# A nanobody on the helical face of SixA

The target is the phosphohistidine phosphatase SixA from Actinomyces graevenitzii, and the binder is a nanobody (VHH). All structures and binding outcomes described here are computed predictions, and none comes from an assay.

Target sequence: MAKRLILVRHAKAEYGAIQDAERSLTKTGQRQALQLGLELAQRLDRLDLMIISPAKRAQQTAEPLIGSLLPRSYCQEDAIYSGGPQQWLDLIHLIDESVTSVMIVGHEPTVSALAYGLDGESALARQISFGVSTATAVILEVVGSWKELASGGAIVTDVVSRGASDMWI

Starting design: EVQLQASGGGLVQPGGSLRLSCAASGITIDDSSMSWYRQAPGKQREVVATIYDSEFPAYQDSVEGRFTISRDMAKNTVYLQMNSLKPEDTAVYFCNAFEQGPVIKFYWGQGTQVTVSS

In silico complex, binder last:
Amino acid sequence: MAKRLILVRHAKAEYGAIQDAERSLTKTGQRQALQLGLELAQRLDRLDLMIISPAKRAQQTAEPLIGSLLPRSYCQEDAIYSGGPQQWLDLIHLIDESVTSVMIVGHEPTVSALAYGLDGESALARQISFGVSTATAVILEVVGSWKELASGGAIVTDVVSRGASDMWI
Amino acid sequence: EVQLQASGGGLVQPGGSLRLSCAASGITIDDSSMSWYRQAPGKQREVVATIYDSEFPAYQDSVEGRFTISRDMAKNTVYLQMNSLKPEDTAVYFCNAFEQGPVIKFYWGQGTQVTVSS
């Protein structure tokens, strides 16, 4: 089975919380996360592991994703909030090779930066290289092992977004 | 031990109403996000409604305007009022509690069958 990596930007969050990590999803963001979970359930046949940022907005985004996708395991990792592409990649390198599908629920700019760094030059990777909207999942096929995953080691195969549809006036 | 007891399902005609209840023990519902999910035969489980802040619950598109999630803190109970029921609402309905934090906790109740028969 091919390995799959899904990188998710959290849904729309409120502005202005005293502590950034405590920013909650807006009403729009809650709808985005709920809809994203429903749509991903039609696209993904299996999810083995979900790694989630400690930020409140990421936890709230992950809730309907867990309920819809029923990952075999899930955990919180501080590096998803505080780190960039290399820190996320360092976590991926530690994933047991029996795991075939991993989702990370985190933040921009790291979602798009890591996706582009891993794929390099596909048309989909180029489309997202400047960023993705809230409630966007970037789906990558990983060519080799988690441990050896590096630049050029994956291909962006799909981009699923609920943020653009909720932004129309 | 966390337990979520869902009840109130049944057989109803299209256009009818049902009220589901989910009584919680071992957990305080005001510290948790509470949700209703449903699963039709041969389908994947899907979120129906979530209430984690009492000011703005969220609903999937197919039920918005027809279903209302609410909670009673004194009874530690979550409700789903289902109005204008359609055959496509036929499913087993499950309640769910989600606790955020360093250790993420996700609890499921036993389901209650809702059947909307034309």
């Amino acid at each position: 089975m091919a390995k799959r990596l899904i990188l998710v930007r959290h849904a729309k969050a409120e502005y202005g919380a005293i502590q950034d990590a405590e920013r909650s999803l807006t009403k729009t963001g809650q709808r985005q996360a709920l809809q994203l979970g429903l749509e991903l359930a039609q696209r993904l046949d299996r999810l083995d592991l979900m790694i989630i940022s400690p930020a409140k907005r990421a936890q709230q985004t992950a809730e309907p994703l867990i309920g819809s996708l029923l990952p075999r395991s899930y955990c919180q990792e501080d590096a998803i909030y505080s780190g960039g592409p290399q820190q996320w990649l360092d976590l991926i390198h530690l994933i047991d090779e029996s795991v075939t599908s991993v989702m990370i629920v985190g933040h921009e700019p790291t979602v798009s930066a890591l996706a582009y760094g891993l794929d390099g030059e596909s048309a989909l990777a180029r489309q997202i290289s400047f960023g993705v909207s809230t409630a966007t999942a970037v789906i990558l096929e990983v060519v080799g092992s988690w441990k050896e995953l590096a630049s050029g080691g994956a291909i962006v195969t799909d981009v699923v977004s609920r943020g653009a549809s909720d932004m129309w006036i | 031990e966390v337990q979520l007891q869902a009840s109130g399902g049944g057989l109803v005609q299209p256009g009818g109403s049902l009220r589901l209840s989910c009584a919680a023990s071992g957990i305080t519902i005001d510290d948790s996000s509470m949700s209703w999910y449903r699963q039709a035969p041969g389908k994947q489980r899907e979120v129906v409604a979530t209430i984690y802040d009492s000011e703005f619950p969220a609903y999937q598109d197919s039920v918005e305007g027809r279903f209302t999630i609410s909670r009673d803190m004194a009874k530690n109970t979550v409700y789903l009022q289902m109005n204008s029921l359609k055959p496509e609402d036929t499913a087993v309905y499950f309640c769910n509690a989600f606790e955020q934090g360093p250790v993420i906790k996700f609890y499921w109740g036993q389901g209650t069958q809702v059947t909307v028969s034309s």

Residues are numbered sequentially along each chain, not by an antibody numbering scheme.

The starting design lies across a mostly helical surface. In CDR1, S33 and S35 both hydrogen-bond to target E63. In CDR2, Y52, F56 and A58 gather around target Q30, while the CDR3 residues F98, Q100, I104 and F106 cover a patch that includes target Q59, E63, I66 and Y74. The framework also takes part: V47 rests on target L34 and L38, and Y37 and W108 lie against target G67.

Each design adds a mutation to the reference, which is the best design so far and initially the starting one. Mutations always refer to the binder.

## CDR1 and CDR3 around target E63

F98M, in CDR3, is predicted to destabilize the complex strongly. The original phenylalanine lies against target Q59 and E63, whereas the methionine design has no reliable modelled placement on the target. Methionine is also hydrophobic, but its flexible chain may be a poor substitute for a flat, rigid ring. F98 stays.

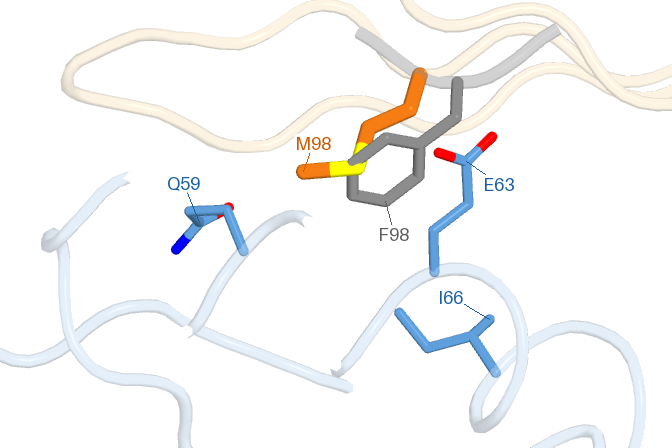
The F98M site with target Q59, E63 and I66, showing the old side chain in gray, the new one in orange and target residues in blue. Dashes in these pictures mark polar contacts in a single prediction; the text follows the consensus of the predictions, so the two can differ.

With S33N, in CDR1, the prediction is a less stable complex. Asparagine preserves the serine's hydrogen bond to target E63 and also packs against that residue. Elsewhere, binder Q100 reaches target K56 and the backbone of binder G101 bonds to target Q59, but binder I104 loses its contact with Q59. These changes do not clearly explain the setback, although the larger amide may fit less comfortably beside E63. The reference keeps serine.

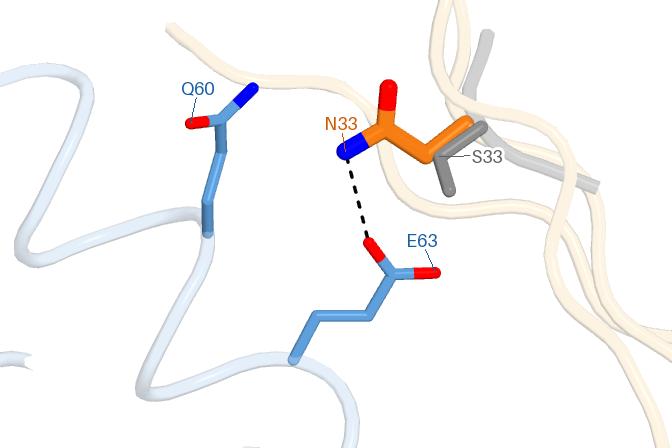
The S33N mutation beside target Q60 and E63.

F106L, in CDR3, leaves predicted stability about where it was. The phenylalanine covers target E63, I66 and G67, while the smaller leucine only grazes target I66 and Y74. Binder S54 gains a hydrogen bond to target Q30, binder S35 loses its bond to E63, and binder F98 trades target Q59 for I66. Gains and losses may cancel, and the ring at 106 appears dispensable. The mutation is not carried forward.

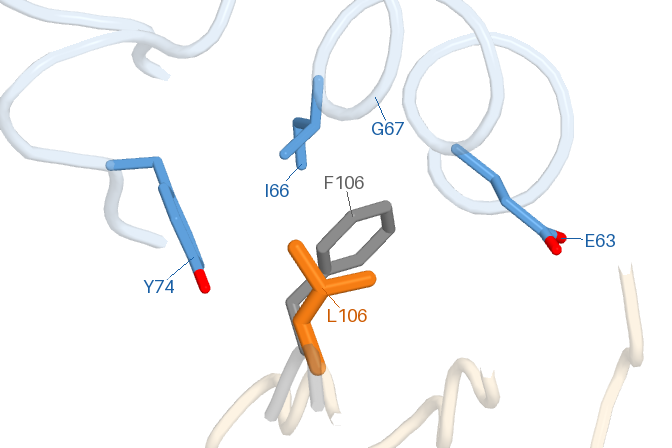
The F106L mutation with target E63, I66, G67 and Y74.

For F98Y, the computed stability is essentially unchanged. Tyrosine retains the packing against target E63 and forms a hydrogen bond to target Q59, where phenylalanine simply packs. Binder Q100 also bonds to the backbone of target P54, and binder I104 exchanges target Q59 for C75. Preserving the six-membered ring is probably what makes this substitution tolerable, but the added hydrogen bonds bring no net benefit. The reference remains the same.

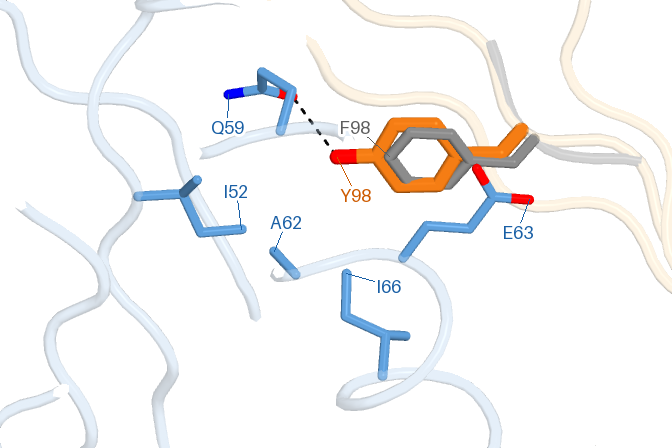
The F98Y mutation among target I52, Q59, A62, E63 and I66.

F106K is predicted to destabilize the complex severely. A long, positively charged side chain replaces the ring that lies on target E63, I66 and G67, and no dependable binding arrangement emerges. Lysine might seem a natural partner for E63, but the patch is partly nonpolar, and stripping water from a charge there could cost more than any attraction repays. Lysine is not adopted.

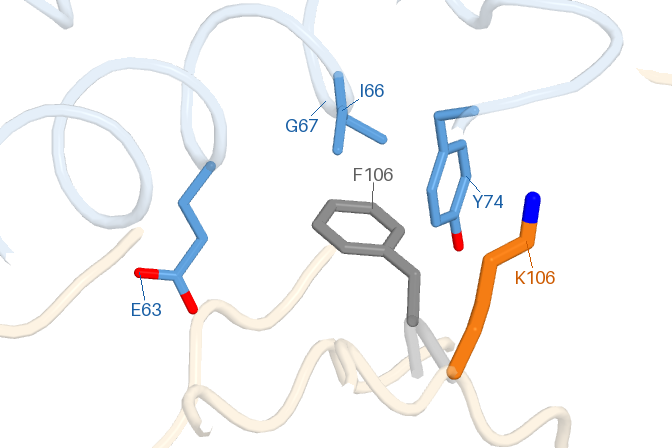
The F106K site with target E63, I66, G67 and Y74.

F106N is predicted to stabilize the complex. Asparagine gives up the ring's packing on target E63, I66 and G67 and merely brushes I66 and Y74, while binder F98 shifts from target Q59 to I66. Leucine makes much the same contacts without a gain, so these alone do not explain the result. One difference is that binder S35 keeps its hydrogen bond to E63 here, and a small, neutral amide may also suit a lightly engaged position. This design becomes the reference.

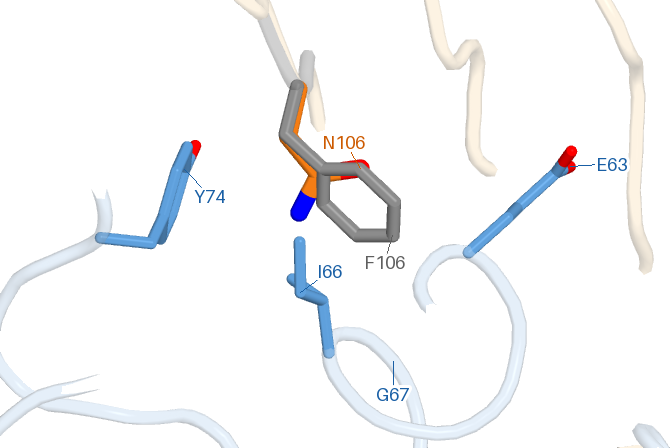
The F106N mutation with target E63, I66, G67 and Y74.

F98H, added to the design carrying N106, brings a large predicted loss of stability. Phenylalanine now rests against target E63 and I66, and with histidine the nanobody cannot be placed with confidence. Histidine is aromatic, but smaller and more polar. Taken with methionine and tyrosine, it suggests that this position needs the broad face of a six-membered ring. F98 is retained.

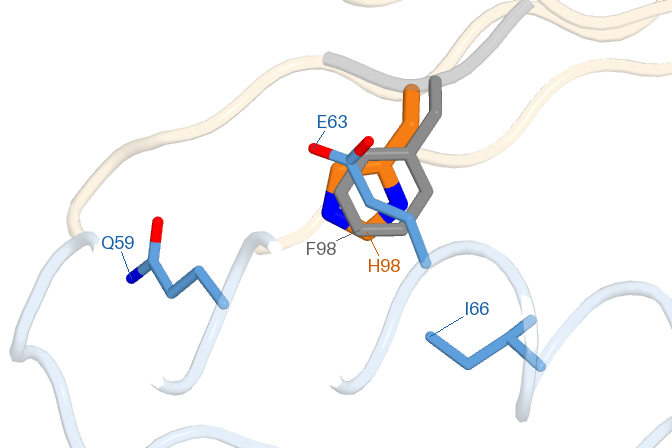
The F98H site with target Q59, E63 and I66.

## CDR2 and the helix bearing target Q30

Y52D is predicted to destabilize the complex sharply. In the reference, the tyrosine packs against target Q30 and Q60 and hydrogen-bonds to the backbone of the latter. The aspartate design yields no trustworthy arrangement of the two proteins. A short carboxylate probably cannot span the same space, and it would bring negative charge into the neighborhood of target E63. Tyrosine stays.

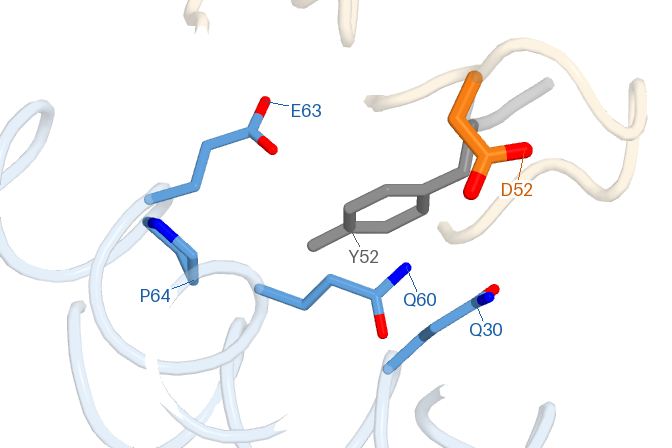
The Y52D variant laid onto the earlier design's pose, with target Q30, Q60, E63 and P64.

F56D lowers the predicted stability of the complex. Phenylalanine lies against target K27, whereas aspartate makes only a glancing contact with target Q30 and forms no salt bridge to the lysine. A lysine offers a hydrocarbon stem as well as a charged tip, and covering that stem appears more useful here than supplying an opposite charge. The reference keeps F56.

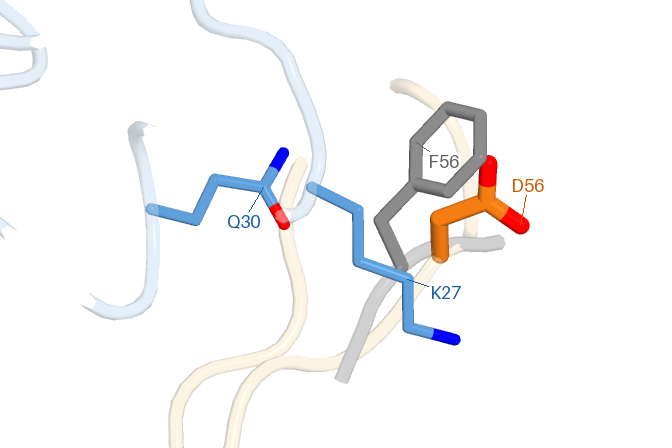
The F56D mutation near target K27 and Q30.

With A58V, the complex is predicted to become more stable. Alanine packs only against target Q30, while the branched valine also reaches target R31, plausibly filling spare room along the helix. CDR3 gains contacts too: the backbones of G101 and P102 hydrogen-bond to target Q76, and binder I104 packs against it. The benefit may therefore reflect both local packing and a small adjustment in how the nanobody sits. V58 joins N106 in the reference.

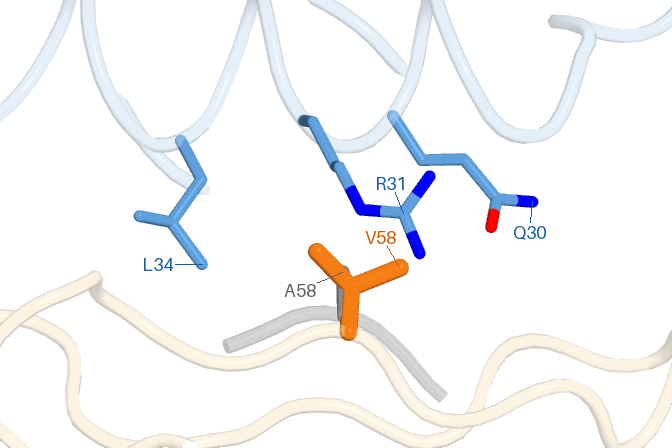
The A58V mutation with target Q30, R31 and L34.

S54D has no appreciable effect on predicted stability. Neither serine nor aspartate holds a persistent contact with the target in this setting. The new charge can presumably remain in water, unlike one placed within the contact surface. The reference retains serine.

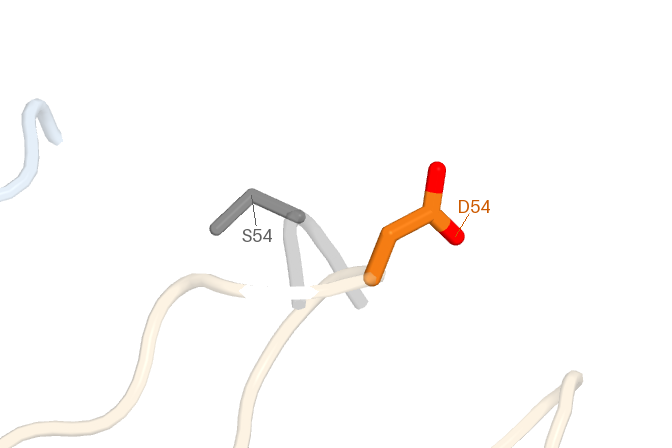
The S54D site, with the old binder laid onto the new pose and no target residue close enough to be drawn.

Y59F is predicted neither to stabilize nor to destabilize the complex. The tyrosine has only marginal contact with target L34, and the phenylalanine design shows a hydrogen bond from its backbone at this position to target R31. Such a bond needs no particular side chain, and the tyrosine hydroxyl seems to contribute little. Binder Y59 remains.

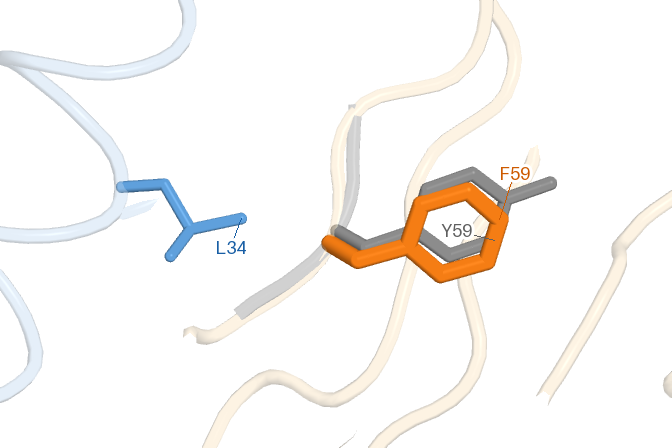
The Y59F mutation near target L34.

## CDR3 beside target K56, E63 and Q76

Q100T raises the predicted stability of the complex. Glutamine and threonine both pack against target K56 and Q59, so the contacts do not account for the improvement. Threonine is shorter and branches close to the backbone, and it may make the same contacts with less loss of freedom on binding. The reference now carries T100 along with V58 and N106.

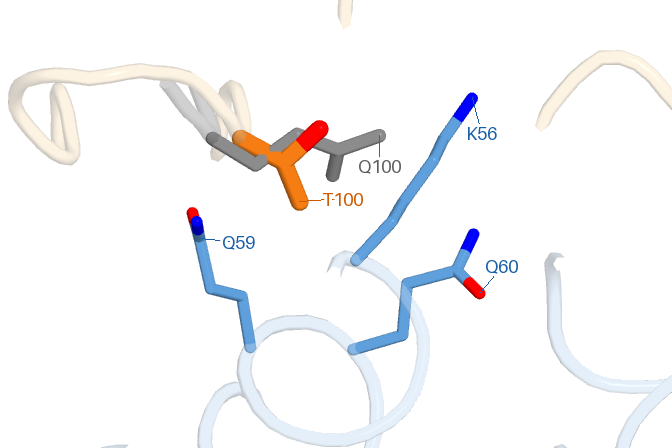
The Q100T mutation with target K56, Q59 and Q60.

With V103T, the predicted stability stays level. Valine and threonine are similar in shape, and each only skims target Q76. Exchanging a methyl for a hydroxyl probably matters little where the side chain is so weakly engaged. Valine is kept.

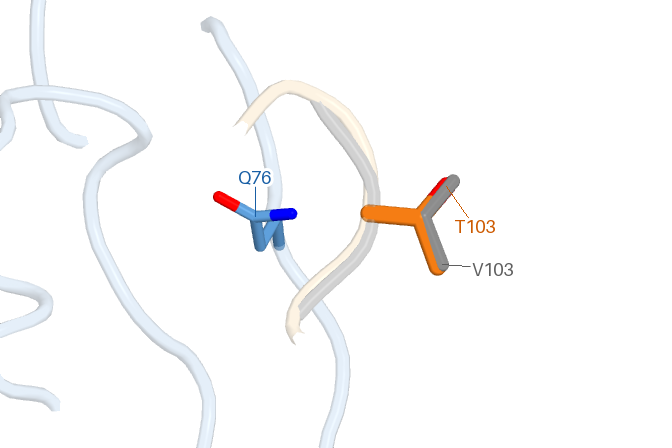
The V103T mutation beside target Q76.

N96D is predicted to destabilize the complex. The neutral asparagine makes faint contact with target E63, and aspartate puts a negative charge close to that glutamate. Because the two side chains are almost the same size, repulsion is the likeliest cause. The reference keeps N96.

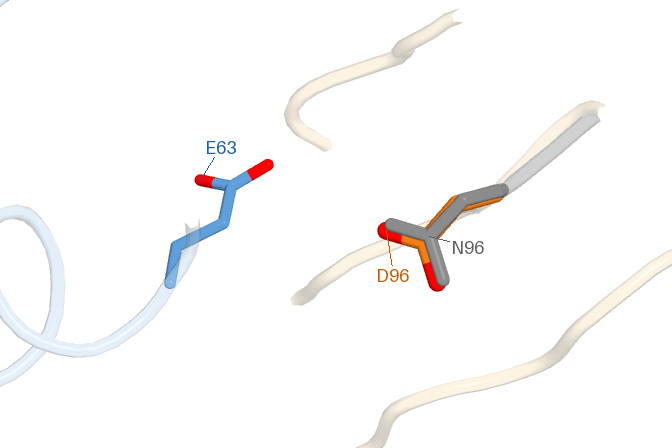
The N96D mutation beside target E63.

## The assembled interface

The best design combines A58V, Q100T and F106N. It is predicted to form a much more stable complex than the starting design, and its interface is modelled with confidence.

Final design: EVQLQASGGGLVQPGGSLRLSCAASGITIDDSSMSWYRQAPGKQREVVATIYDSEFPVYQDSVEGRFTISRDMAKNTVYLQMNSLKPEDTAVYFCNAFETGPVIKNYWGQGTQVTVSS

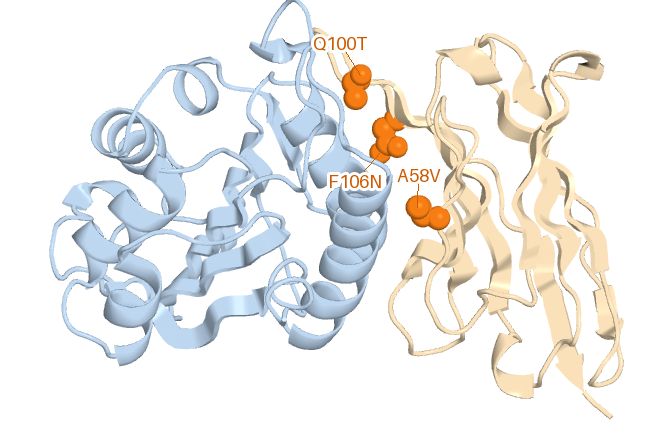
The whole final complex, with the target in pale blue, the binder in pale orange and the side chains that differ from the start as orange spheres.

## What the SixA surface favors

Around target E63, the predictions favor neutral partners: the hydrogen-bonding serines at binder 33 and 35, and a six-membered aromatic ring at binder 98, where phenylalanine also covers target I66. At binder 106, a small neutral amide does better than the hydrophobic or basic side chains tried. Threonine at binder 100 suits target K56 and Q59, while the adjoining CDR3 backbone and I104 engage target Q76.

Along the helix from target K27 to L34, the predictions favor nonpolar packing by binder F56 and V58. Tyrosine is preferred to aspartate at binder 52, although it is not among the main contacts of the final model. The framework, untested by mutation, completes the interface: V47 covers target L34 and L38, Y37 and W108 lie on target G67, and E64 forms a salt bridge with target R31.

Binder positions 54, 59 and 103 tolerate the changes tried without benefiting from them. The predictions argue against aspartate at binder 52, 56 or 96, lysine at 106, asparagine at 33, and methionine or histidine at 98.